The target is LPS-assembly lipoprotein from Pacificibacter, possibly a single domain of it: MITAVALAGCGFQPAYGPTSAASQLRGAVQIDAPQDRNAYTVARRLEDIFARPQDPQYSLKFSVQTDDESVGITPDQEITRYHITGTATYTLADVTTGRILASGTAQSFTAYSATGSTVSSVTATRDATTRLMNILADQIATDASSKFAASE
The binder is a 72-residue minibinder, and it starts as: DEPTEREREYDVKEVREVARKYEGKMTHAEFLEVARAMLMPDYGEPGRRDILALAKEFGYSVEEARAYLEAQ

Co-folded model of the target and the binder:
């Protein structure tokens, strides 16, 4: 069927190859400069995923916000288990034209336990926050790559 | 290199924010434990200098901070 061949040619998108979304983004994305520790963690993970650009064709801007929340309470004890919820928003744009190629929101959480000392609480919160930032970065990369592919 | 120094600066800022949040609720010894846990494993001597500067910033004894770090 000639019609089936034409549709296959027009709709064919190889998963990997010189023209795939992953190949086109690798080494081509400039990650916006981070302004704090959380943004730095996200940016570092995104640079691991996309590789450092030499001649960036795209710009990735993002922001992250977190919120702590208690979830574990025993009848005779105070709060001992917490969640950190994180939300990130991002925009992927062509640096030459400014056209938005992808945008979206990622959301996730991590949990940690903290009782007793201030030192234990601070270190547990830091560790949980770092894990959360890496999760959000992975979600940004996946969502941006998928939407970039659809836009091309 | 350049990324390591920026990361240290962000961690120093985080320690400072902790010190402000827990002002009046955290002893000098607890402050030093937090600062050491957050700065010494990754940064060594630059981290040690940051801890001494933070101790001075928050009105803690630099001499006590130095002695604490030497004992570790």
């Amino acid at each position: 069927m000639i019609t089936a061949v034409a549709l296959a040619g027009c709709g064919f998108q190889p998963a990997y190859g010189p023209t795939s979304a992953a190949s086109q983004l690798r080494g081509a994305v400039q990650i916006d400069a981070p302004q704090d520790r959380n943004a730095y963690t996200v940016a570092r993970r995104l640079e691991d995923i996309f590789a450092r650009p030499q001649d960036p064709q795209y710009s990735l801007k993002f922001s992250v916000q977190t919120d702590d929340e208690s979830v574990g309470i025993t009848p005779d004890q105070e709060i001992t288990r917490y969640h950190i919820t994180g939300t990130a928003t991002y925009t992927l744009a062509d640096v030459t034209t400014g056209r938005i190629l992808a945008s979206g929101t990622a959301q996730s959480f991590t949990a940690y336990s903290a009782t007793g000392s201030t030192v234990s609480s601070v270190t547990a919160t830091r560790d949980a926050t770092t894990r959360l930032m890496n999760i959000l970065a992975d979600q940004i990369a996946t969502d941006a790559s998928s939407k970039f592919a659809a836009s091309e | 290199d350049e990324p390591t120094e920026r990361e240290r600066e962000y961690d120093v800022k985080e320690v400072r924010e902790v010190a402000r949040k827990y002002e009046g609720k955290m002893t000098h010894a607890e402050f030093l434990e937090v600062a050491r846990a957050m700065l010494m494993p990754d940064y060594g001597e630059p981290g040690r200098r940051d801890i001494l500067a933070l101790a001075k910033e928050f009105g803690y004894s630099v001499e006590e901070a130095r002695a604490y770090l030497e004992a570790q």

Where on the target does the binder sit? The site combines two helical stretches, Arg37 to Glu47 and Thr118 to Arg126, with loop residues 30 to 36 and 52 to 53. It offers greasy patches (Pro34, Ala43, Val119, Val122), an aromatic ring (Tyr40) and many charges, among them Arg37, Arg44, Arg126 and Glu47. The starting binder has no trustworthy modelled placement there. Every structure and outcome described here is computed, not measured, so experiments could disagree.

How would binding to the target shift if the binder took on D11N + Y22F + M26Q? It would probably weaken, so the starting design remains the parent. Positions 11 and 22 lie on the binder's first helix and 26 in the loop after it. Asp11 loses its negative charge, Tyr22 its hydroxyl, and Met26 gives way to a polar side chain. Neither version has a reliable placement, so contacts cannot explain the drop.

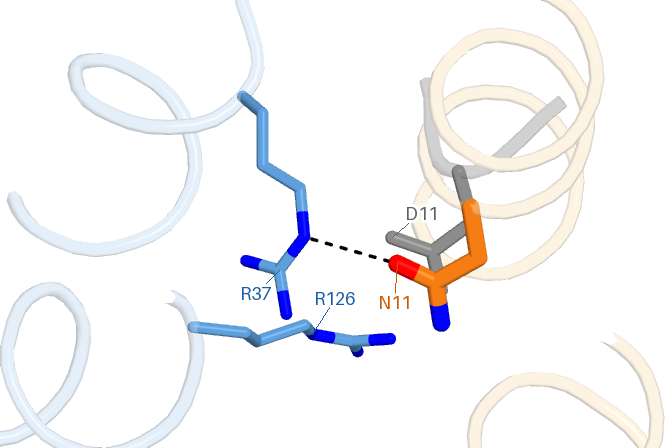
Close-up of D11N, with the old side chain in gray, the new one in orange and the target's Arg37 and Arg126 in blue. In every panel, a dashed line is a polar contact in that particular model; the text goes by what most predictions agree on, which may be fewer bonds.

Is the E7R + E30F + E33Q variant worth pursuing for binding? No, it is predicted to bind worse, and the parent stays. The mutations take a negative charge from helix 1 and two from helix 2, with Arg7 adding a positive one. The site is rich in arginine, so losing acids may hurt, but without a dependable placement before or after, that is only a guess.

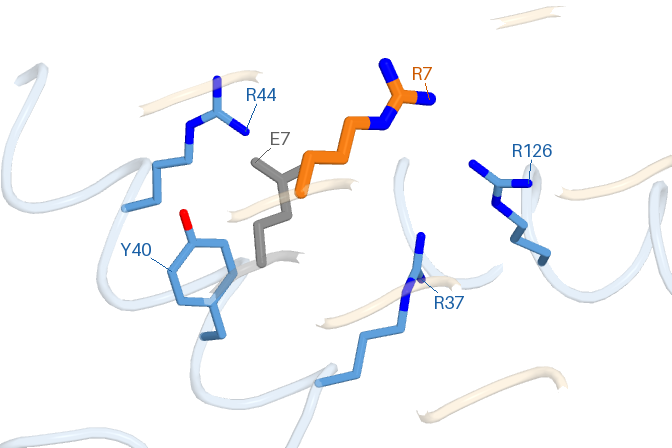
Close-up of E7R, with the target's Arg37, Tyr40, Arg44 and Arg126.

I only have budget for variants that improve binding. Does P3W + E7G + Y10F qualify? It qualifies; predicted binding goes up by a large margin, and this design becomes the parent. The binder now has a confident modelled placement. Trp3, in the loop before helix 1, lies against the target's Pro34, Tyr40, Ala43, Arg44 and Glu47, with a side-chain hydrogen bond to Glu47 and a backbone one to Tyr40. Phe10, on helix 1, covers Pro34, Gln35, Asp36, Arg37 and Tyr40. Gly7 makes only slight contact with Tyr40. The two large aromatic side chains probably supply much of the new contact, though the round cannot divide credit among the three mutations.

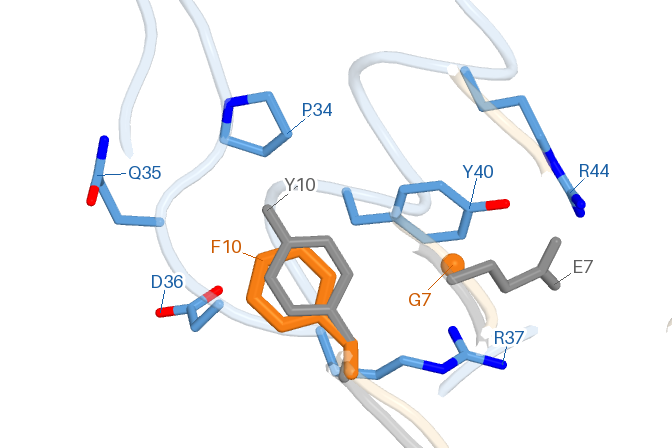
Close-up of E7G and Y10F, with the target's Pro34, Gln35, Asp36, Arg37, Tyr40 and Arg44.

How would binding shift if the new parent took on F10Y? It would probably weaken, so Phe10 stays. This mutation comes alone, so the loss belongs to it. Tyr10 gains a hydrogen bond to the backbone of the target's Pro34 and still packs against Gln35, Asp36, Arg37 and Tyr40, but it gives up Phe10's packing on Pro34 itself. Farther along helix 1, the binder's Tyr22 also loses its contact with Val122. The added hydroxyl is polar, and a plain greasy ring may simply suit this spot better.

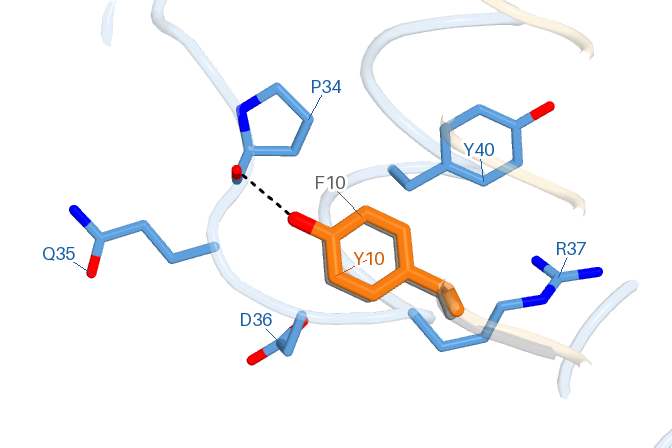
Close-up of F10Y, with the target's Pro34, Gln35, Asp36, Arg37 and Tyr40.

Is the W3Y + G7Q + E14V variant worth pursuing for binding? No, it is predicted to bind far worse, and the parent is unchanged. The confident placement disappears, and with it Trp3's broad contact with Pro34, Tyr40, Ala43, Arg44 and Glu47. Gly7 had only grazed Tyr40, and Glu14, on helix 1, had only grazed Arg37 and Arg126. Shrinking the tryptophan may matter most, since it had the most contact to lose, but the three mutations are not separated.

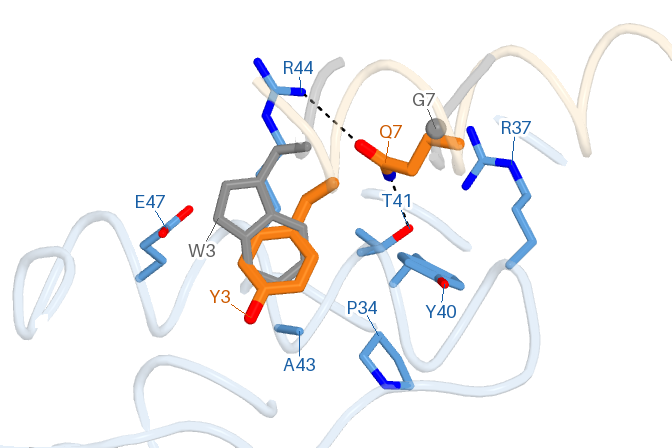
Close-up of W3Y and G7Q, with the target's Pro34, Arg37, Tyr40, Thr41, Ala43, Arg44 and Glu47.

I only have budget for variants that improve binding. Does F10N + E30D qualify? It doesn't; predicted binding goes down sharply, and the parent holds. Phe10 had been covering Pro34, Gln35, Asp36, Arg37 and Tyr40, while Glu30, on helix 2, rested against the target's Val119. With both replaced, no reliable placement remains. Asn10 is small and polar, a poor substitute for a large greasy ring, which probably contributes. The share due to E30D is unknown.

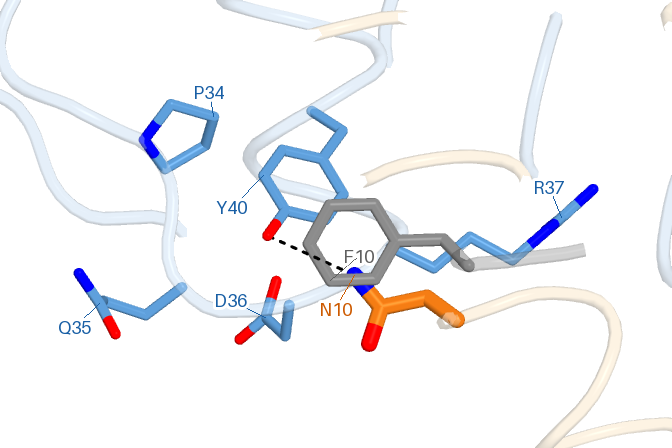
Close-up of F10N, with the target's Pro34, Gln35, Asp36, Arg37 and Tyr40.

How would binding shift if the parent took on R6Q + D11K + V34I? It would probably weaken, so none of the three is kept. On helix 1, Asp11 had formed salt bridges with the target's Arg37 and Arg126; Lys11 instead sets a positive charge close to Arg37. The other two changes look harmless by contact: Gln6 packs against Pro34, which Arg6 had only grazed, and Ile34, on helix 2, keeps Val119 and adds Val122. The charge reversal at position 11 is therefore the likeliest culprit, though it was not tested alone.

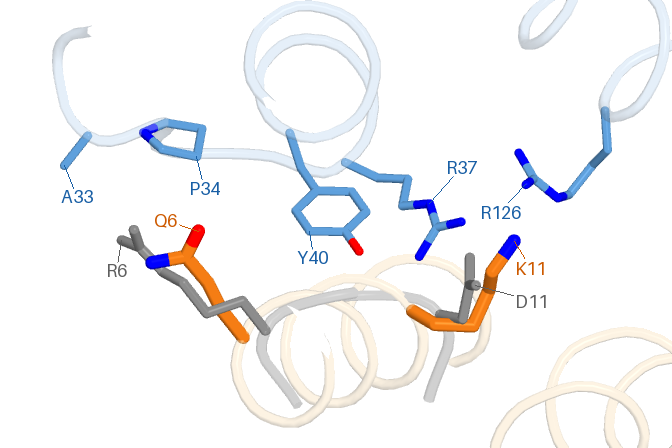
Close-up of R6Q and D11K, with the target's Ala33, Pro34, Arg37, Tyr40 and Arg126.

Is the D11N + M26K + E30L variant worth pursuing for binding? No, it is predicted to bind far worse, and the parent stays. Asn11 is close to Asp11 in size but uncharged, so it cannot form the salt bridges to Arg37 and Arg126. Met26 had only a light contact with Thr118, and Glu30 had packed on Val119. The modelled placement is no longer dependable. Losing the charge at position 11 may be part of the reason, but the mutations came together.

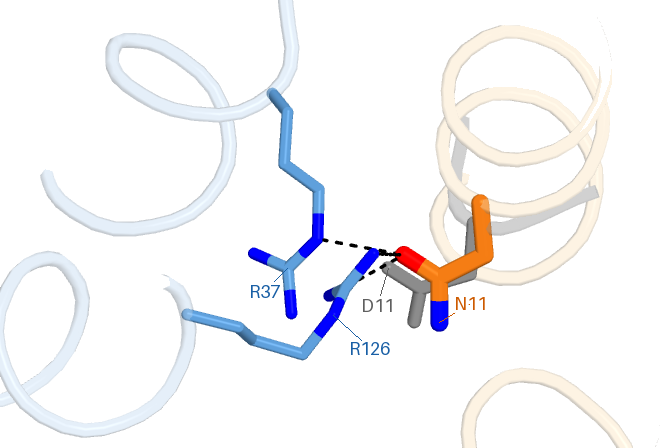
Close-up of D11N, with the target's Arg37 and Arg126.

I only have budget for variants that improve binding. Does M38Y + D42E qualify? It qualifies; predicted binding goes up, and both mutations pass into the parent. Tyr38, near the end of helix 2, keeps Met38's packing on the target's Arg126 and the backbone hydrogen bond to it, and adds contact with Val122. In the loop that follows, Asp42 had no steady partner, while Glu42 forms a salt bridge with Arg44. The longer acid may reach the arginine more easily. Which mutation helps more is not resolved.

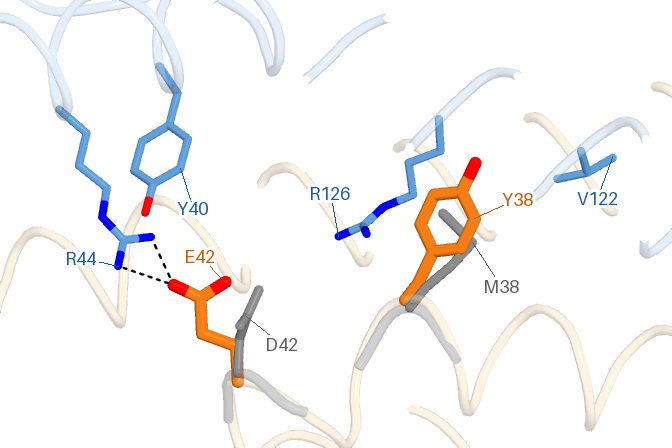
Close-up of M38Y and D42E, with the target's Tyr40, Arg44, Val122 and Arg126.

How would binding shift if the parent took on E2G + W3F + E42A? It would probably weaken, so the parent is kept. Phe3 keeps the backbone hydrogen bond to the target's Tyr40 and gains contact with Pro34, but loses Trp3's hydrogen bond to Glu47 and its packing on Arg44. Ala42 cannot form Glu42's salt bridge with Arg44. Position 2, in the loop before helix 1, has no steady contact either way. The lost polar and charged links at positions 3 and 42 may both count.

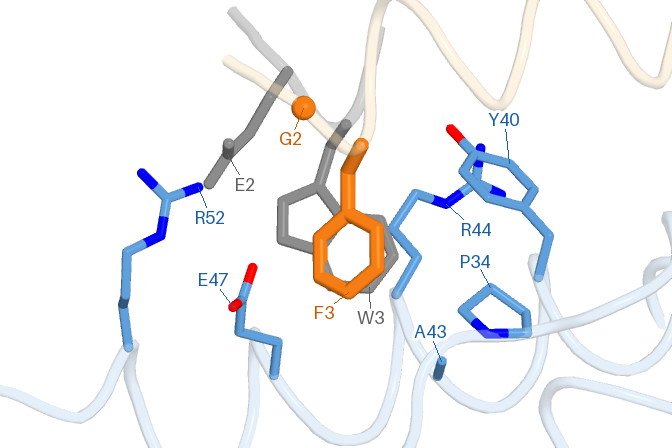
Close-up of E2G and W3F, with the target's Pro34, Tyr40, Ala43, Arg44, Glu47 and Arg52.

Is the F10A + A37E variant worth pursuing for binding? No, it is predicted to bind far worse, and the parent stays. Ala10 keeps contact only with Arg37, losing Phe10's hold on Pro34, Gln35, Asp36 and Tyr40. On helix 2, Glu37 packs against Thr123, which Ala37 had merely grazed. Elsewhere Asp1 gains a salt bridge with Arg52 and Thr4 a hydrogen bond to Arg44, while Trp3 loses its hydrogen bond to Glu47 and Tyr38 its backbone bond to Arg126. Alanine's small size probably leaves the position 10 contact underfilled, though this round does not isolate it.

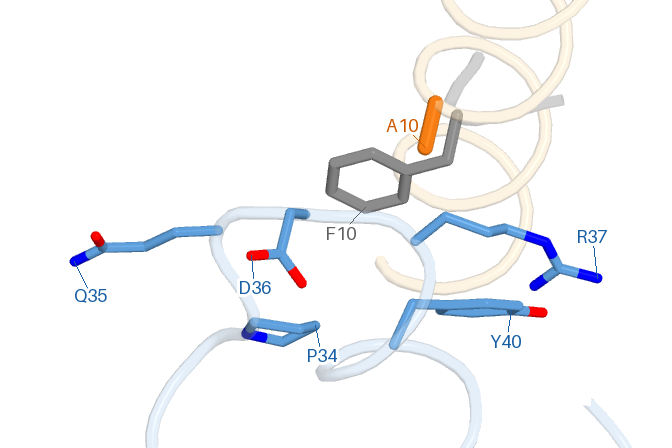
Close-up of F10A, with the target's Pro34, Gln35, Asp36, Arg37 and Tyr40.

I only have budget for variants that improve binding. Does D1E + D11Q + A37K qualify? It doesn't; predicted binding goes down, and the parent is unchanged. Gln11 still grazes the target's Arg37 and Arg126 but, being uncharged, has no salt bridge with either. Lys37 packs on Thr123, and Glu1 loses Asp1's light contact with Arg52. The missing charge at position 11 is a reasonable suspect, but the effects cannot be separated.

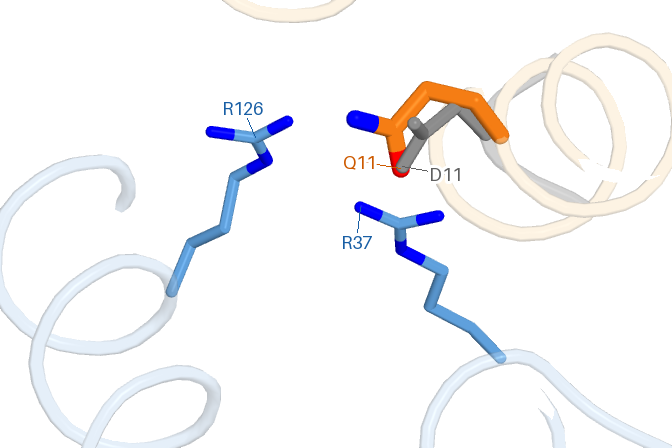
Close-up of D11Q, with the target's Arg37 and Arg126.

How would binding shift if the parent took on E2R? It would probably strengthen, and Arg2 joins the parent. As the only mutation, it earns the credit. Glu2 had no steady contact, whereas Arg2 forms a salt bridge with the target's Glu47 and packs on Glu47 and Arg52, despite the like charge of Arg52 nearby. Its neighbours change too: Asp1 gains a hydrogen bond to Tyr40 and packs on Arg44, while Trp3 picks up Ile31 but loses its hydrogen bonds to Tyr40 and Glu47. The attraction of opposite charges at Glu47 is the likely gain.

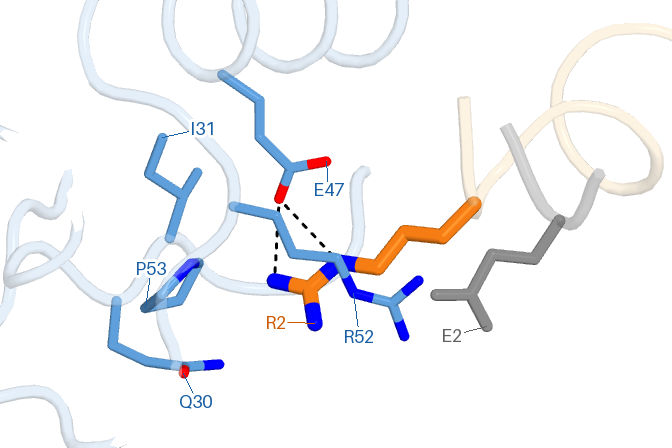
Close-up of E2R, with the target's Gln30, Ile31, Glu47, Arg52 and Pro53.

Is the R2E + F10Y variant worth pursuing for binding? No, it is predicted to bind far worse, and the parent stays. Glu2 loses the salt bridge with Glu47, as expected when like charges meet, and has no steady contact. Tyr10 gains a hydrogen bond to Pro34's backbone but gives up packing on Pro34. Trp3 recovers its hydrogen bonds to Tyr40 and Glu47, yet Asp1 loses its contacts with Tyr40 and Arg44. Each substitution is the reverse or the repeat of a single mutation already judged, so both probably contribute.

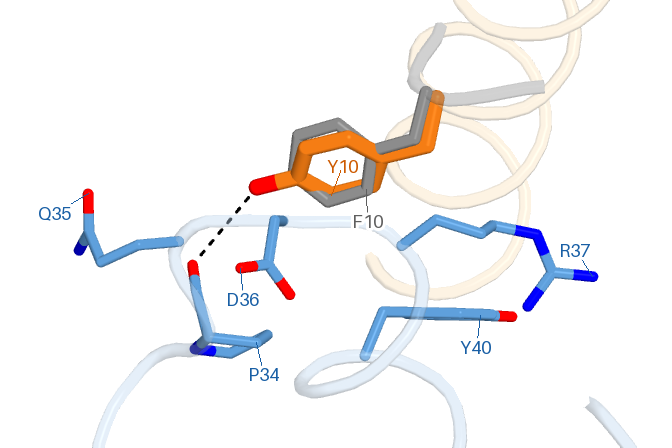
Close-up of F10Y, with the target's Pro34, Gln35, Asp36, Arg37 and Tyr40.

I only have budget for variants that improve binding. Does D1S + F10M + Y43H qualify? It doesn't; predicted binding goes down, and the parent holds. Met10 is greasy but not aromatic; it keeps Gln35, Asp36, Arg37 and Tyr40 and loses Pro34. Ser1 swaps Asp1's hydrogen bond to Tyr40 for one to Glu47. His43, in the loop after helix 2, only grazes Tyr40. There are gains as well, including a salt bridge from Glu14 to Arg126, so the contacts give no clear single cause.

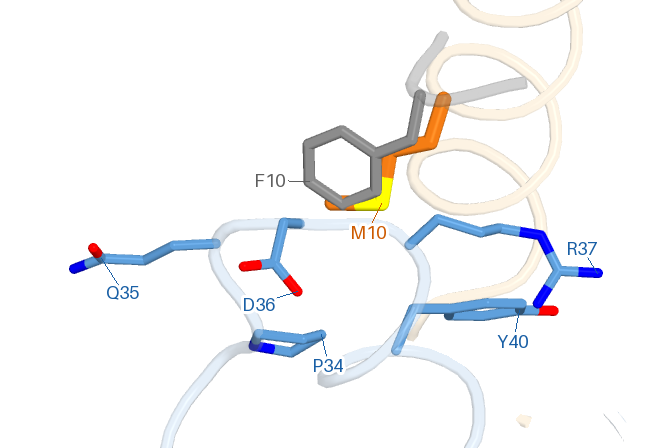
Close-up of F10M, with the target's Pro34, Gln35, Asp36, Arg37 and Tyr40.

How would binding shift if the parent took on F10M + Y22K? It would probably weaken by a large margin, so neither is kept. Met10 reaches only Gln35, Asp36 and Arg37, missing both Pro34 and Tyr40. Tyr22 had packed on the target's Thr118 and Val122; Lys22 just grazes Thr118. A charged lysine is a poor match for a valine, which may add to the loss, but the two mutations are not separated.

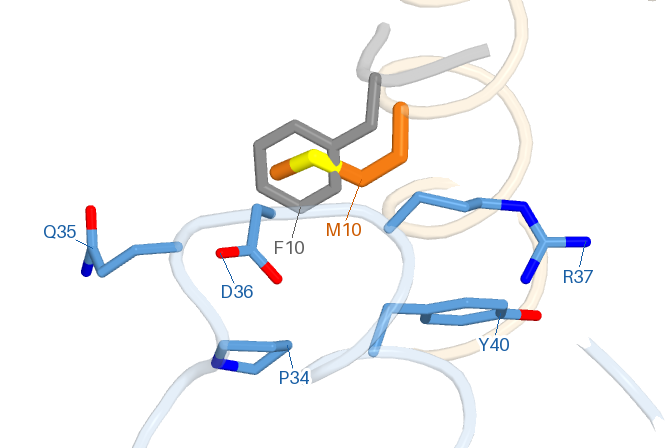
Close-up of F10M, with the target's Pro34, Gln35, Asp36, Arg37 and Tyr40.

Is the W3L + T4V + Y38R variant worth pursuing for binding? No, it is predicted to bind far worse, and the parent stays. No confident placement survives. Trp3 had spanned Ile31, Ala33, Pro34, Tyr40, Ala43, Arg44 and Glu47, a spread that the smaller leucine is unlikely to match. Arg38 puts a positive charge where Tyr38 had packed on Val122 and Arg126, another plausible cost. Thr4, at the start of helix 1, had only grazed Tyr40.

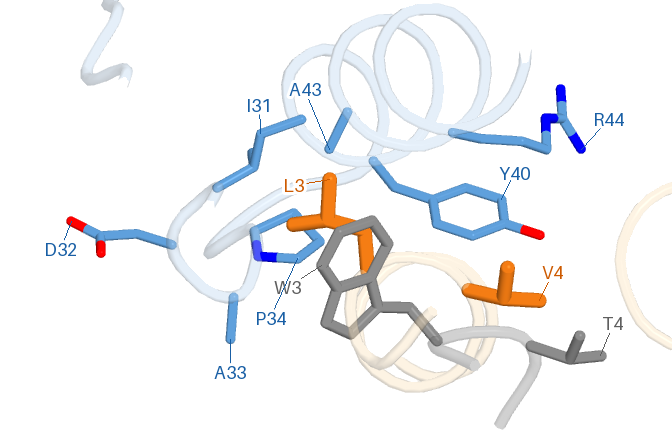
Close-up of W3L and T4V, the variant laid onto the earlier design's pose, with the target's Ile31, Asp32, Ala33, Pro34, Tyr40, Ala43 and Arg44.

I only have budget for variants that improve binding. Does R6A + A53E qualify? It doesn't; predicted binding is flat, and the parent is kept. Arg6 had packed on the target's Pro34 and hydrogen-bonded to its backbone, and Ala6 does neither. Position 53, on helix 3, touches nothing steadily before or after. The Arg6 contact therefore seems to add little, unless A53E hides a cost in some way the contacts don't show.

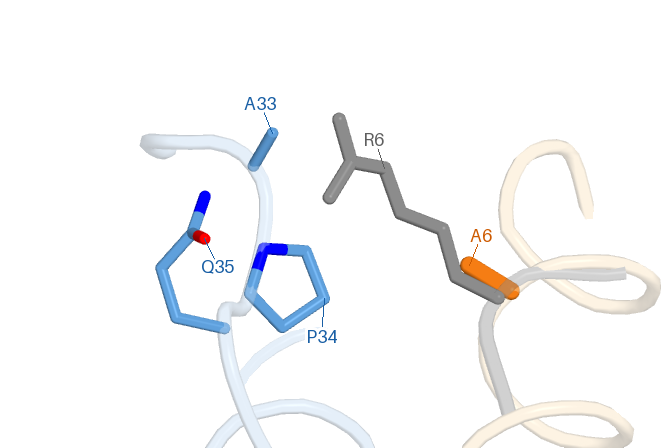
Close-up of R6A, with the target's Ala33, Pro34 and Gln35.

How would binding shift if the parent took on A37E? It would probably not shift, and Ala37 stays. Glu37 packs on the target's Thr123, where Ala37 only grazed it and Arg126, and Glu42 gains a hydrogen bond to Tyr40. Neither extra contact brings a predicted benefit, and the contacts do not say why.

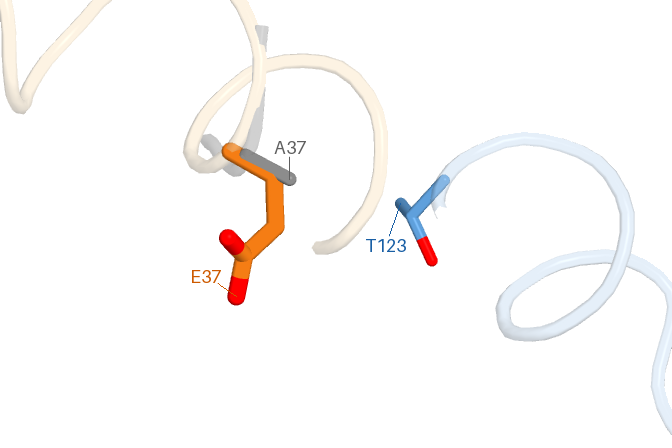
Close-up of A37E, with the target's Thr123.

Which design comes out on top? It is the parent that took on E2R, which also carries P3W, E7G, Y10F, M38Y and D42E, and it is predicted to bind far better than the start: DRWTERGREFDVKEVREVARKYEGKMTHAEFLEVARAYLMPEYGEPGRRDILALAKEFGYSVEEARAYLEAQ

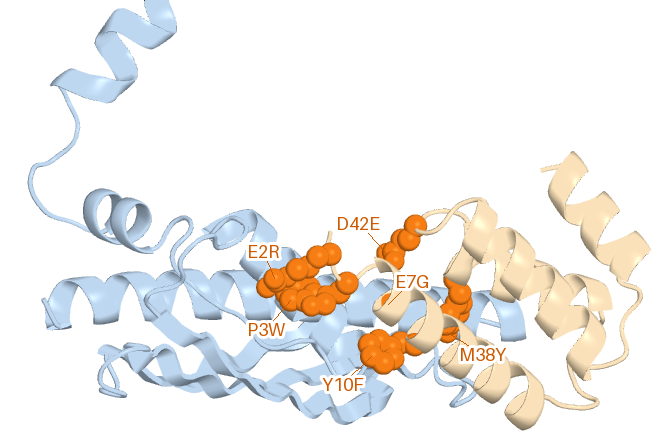
The whole final complex, with the target in pale blue, the binder in pale orange and the side chains that differ from the start as orange spheres.

What does this target want from a binder, then? The predictions favor a large aromatic pair at the front. Position 10 wants phenylalanine: tyrosine alone is predicted to be worse, and asparagine, alanine and methionine all appear in losing combinations. Position 3 wants tryptophan, with tyrosine, phenylalanine and leucine each part of a weaker variant, though never tested alone.

Around that pair, charges should oppose the target's. Arginine at position 2 suits Glu47, the best-isolated gain here. Aspartate at position 11 suits Arg37 and Arg126; asparagine, glutamine and lysine there all came with predicted losses, always in company. Glutamate at position 42 suits Arg44, but it arrived together with Tyr38.

Along the second target helix, Tyr22 and Tyr38 cover Val122, with Glu30, Glu33 and Val34 against Val119. Lysine at 22 and arginine at 38 are best avoided, on evidence shared with other mutations. Positions 6 and 37 look more tolerant: alanine at 6, tested alongside A53E, and glutamate at 37, tested alone, leave the prediction flat. An added contact is thus no promise of better binding, and the features to protect first are the two aromatic anchors and the well-matched charges.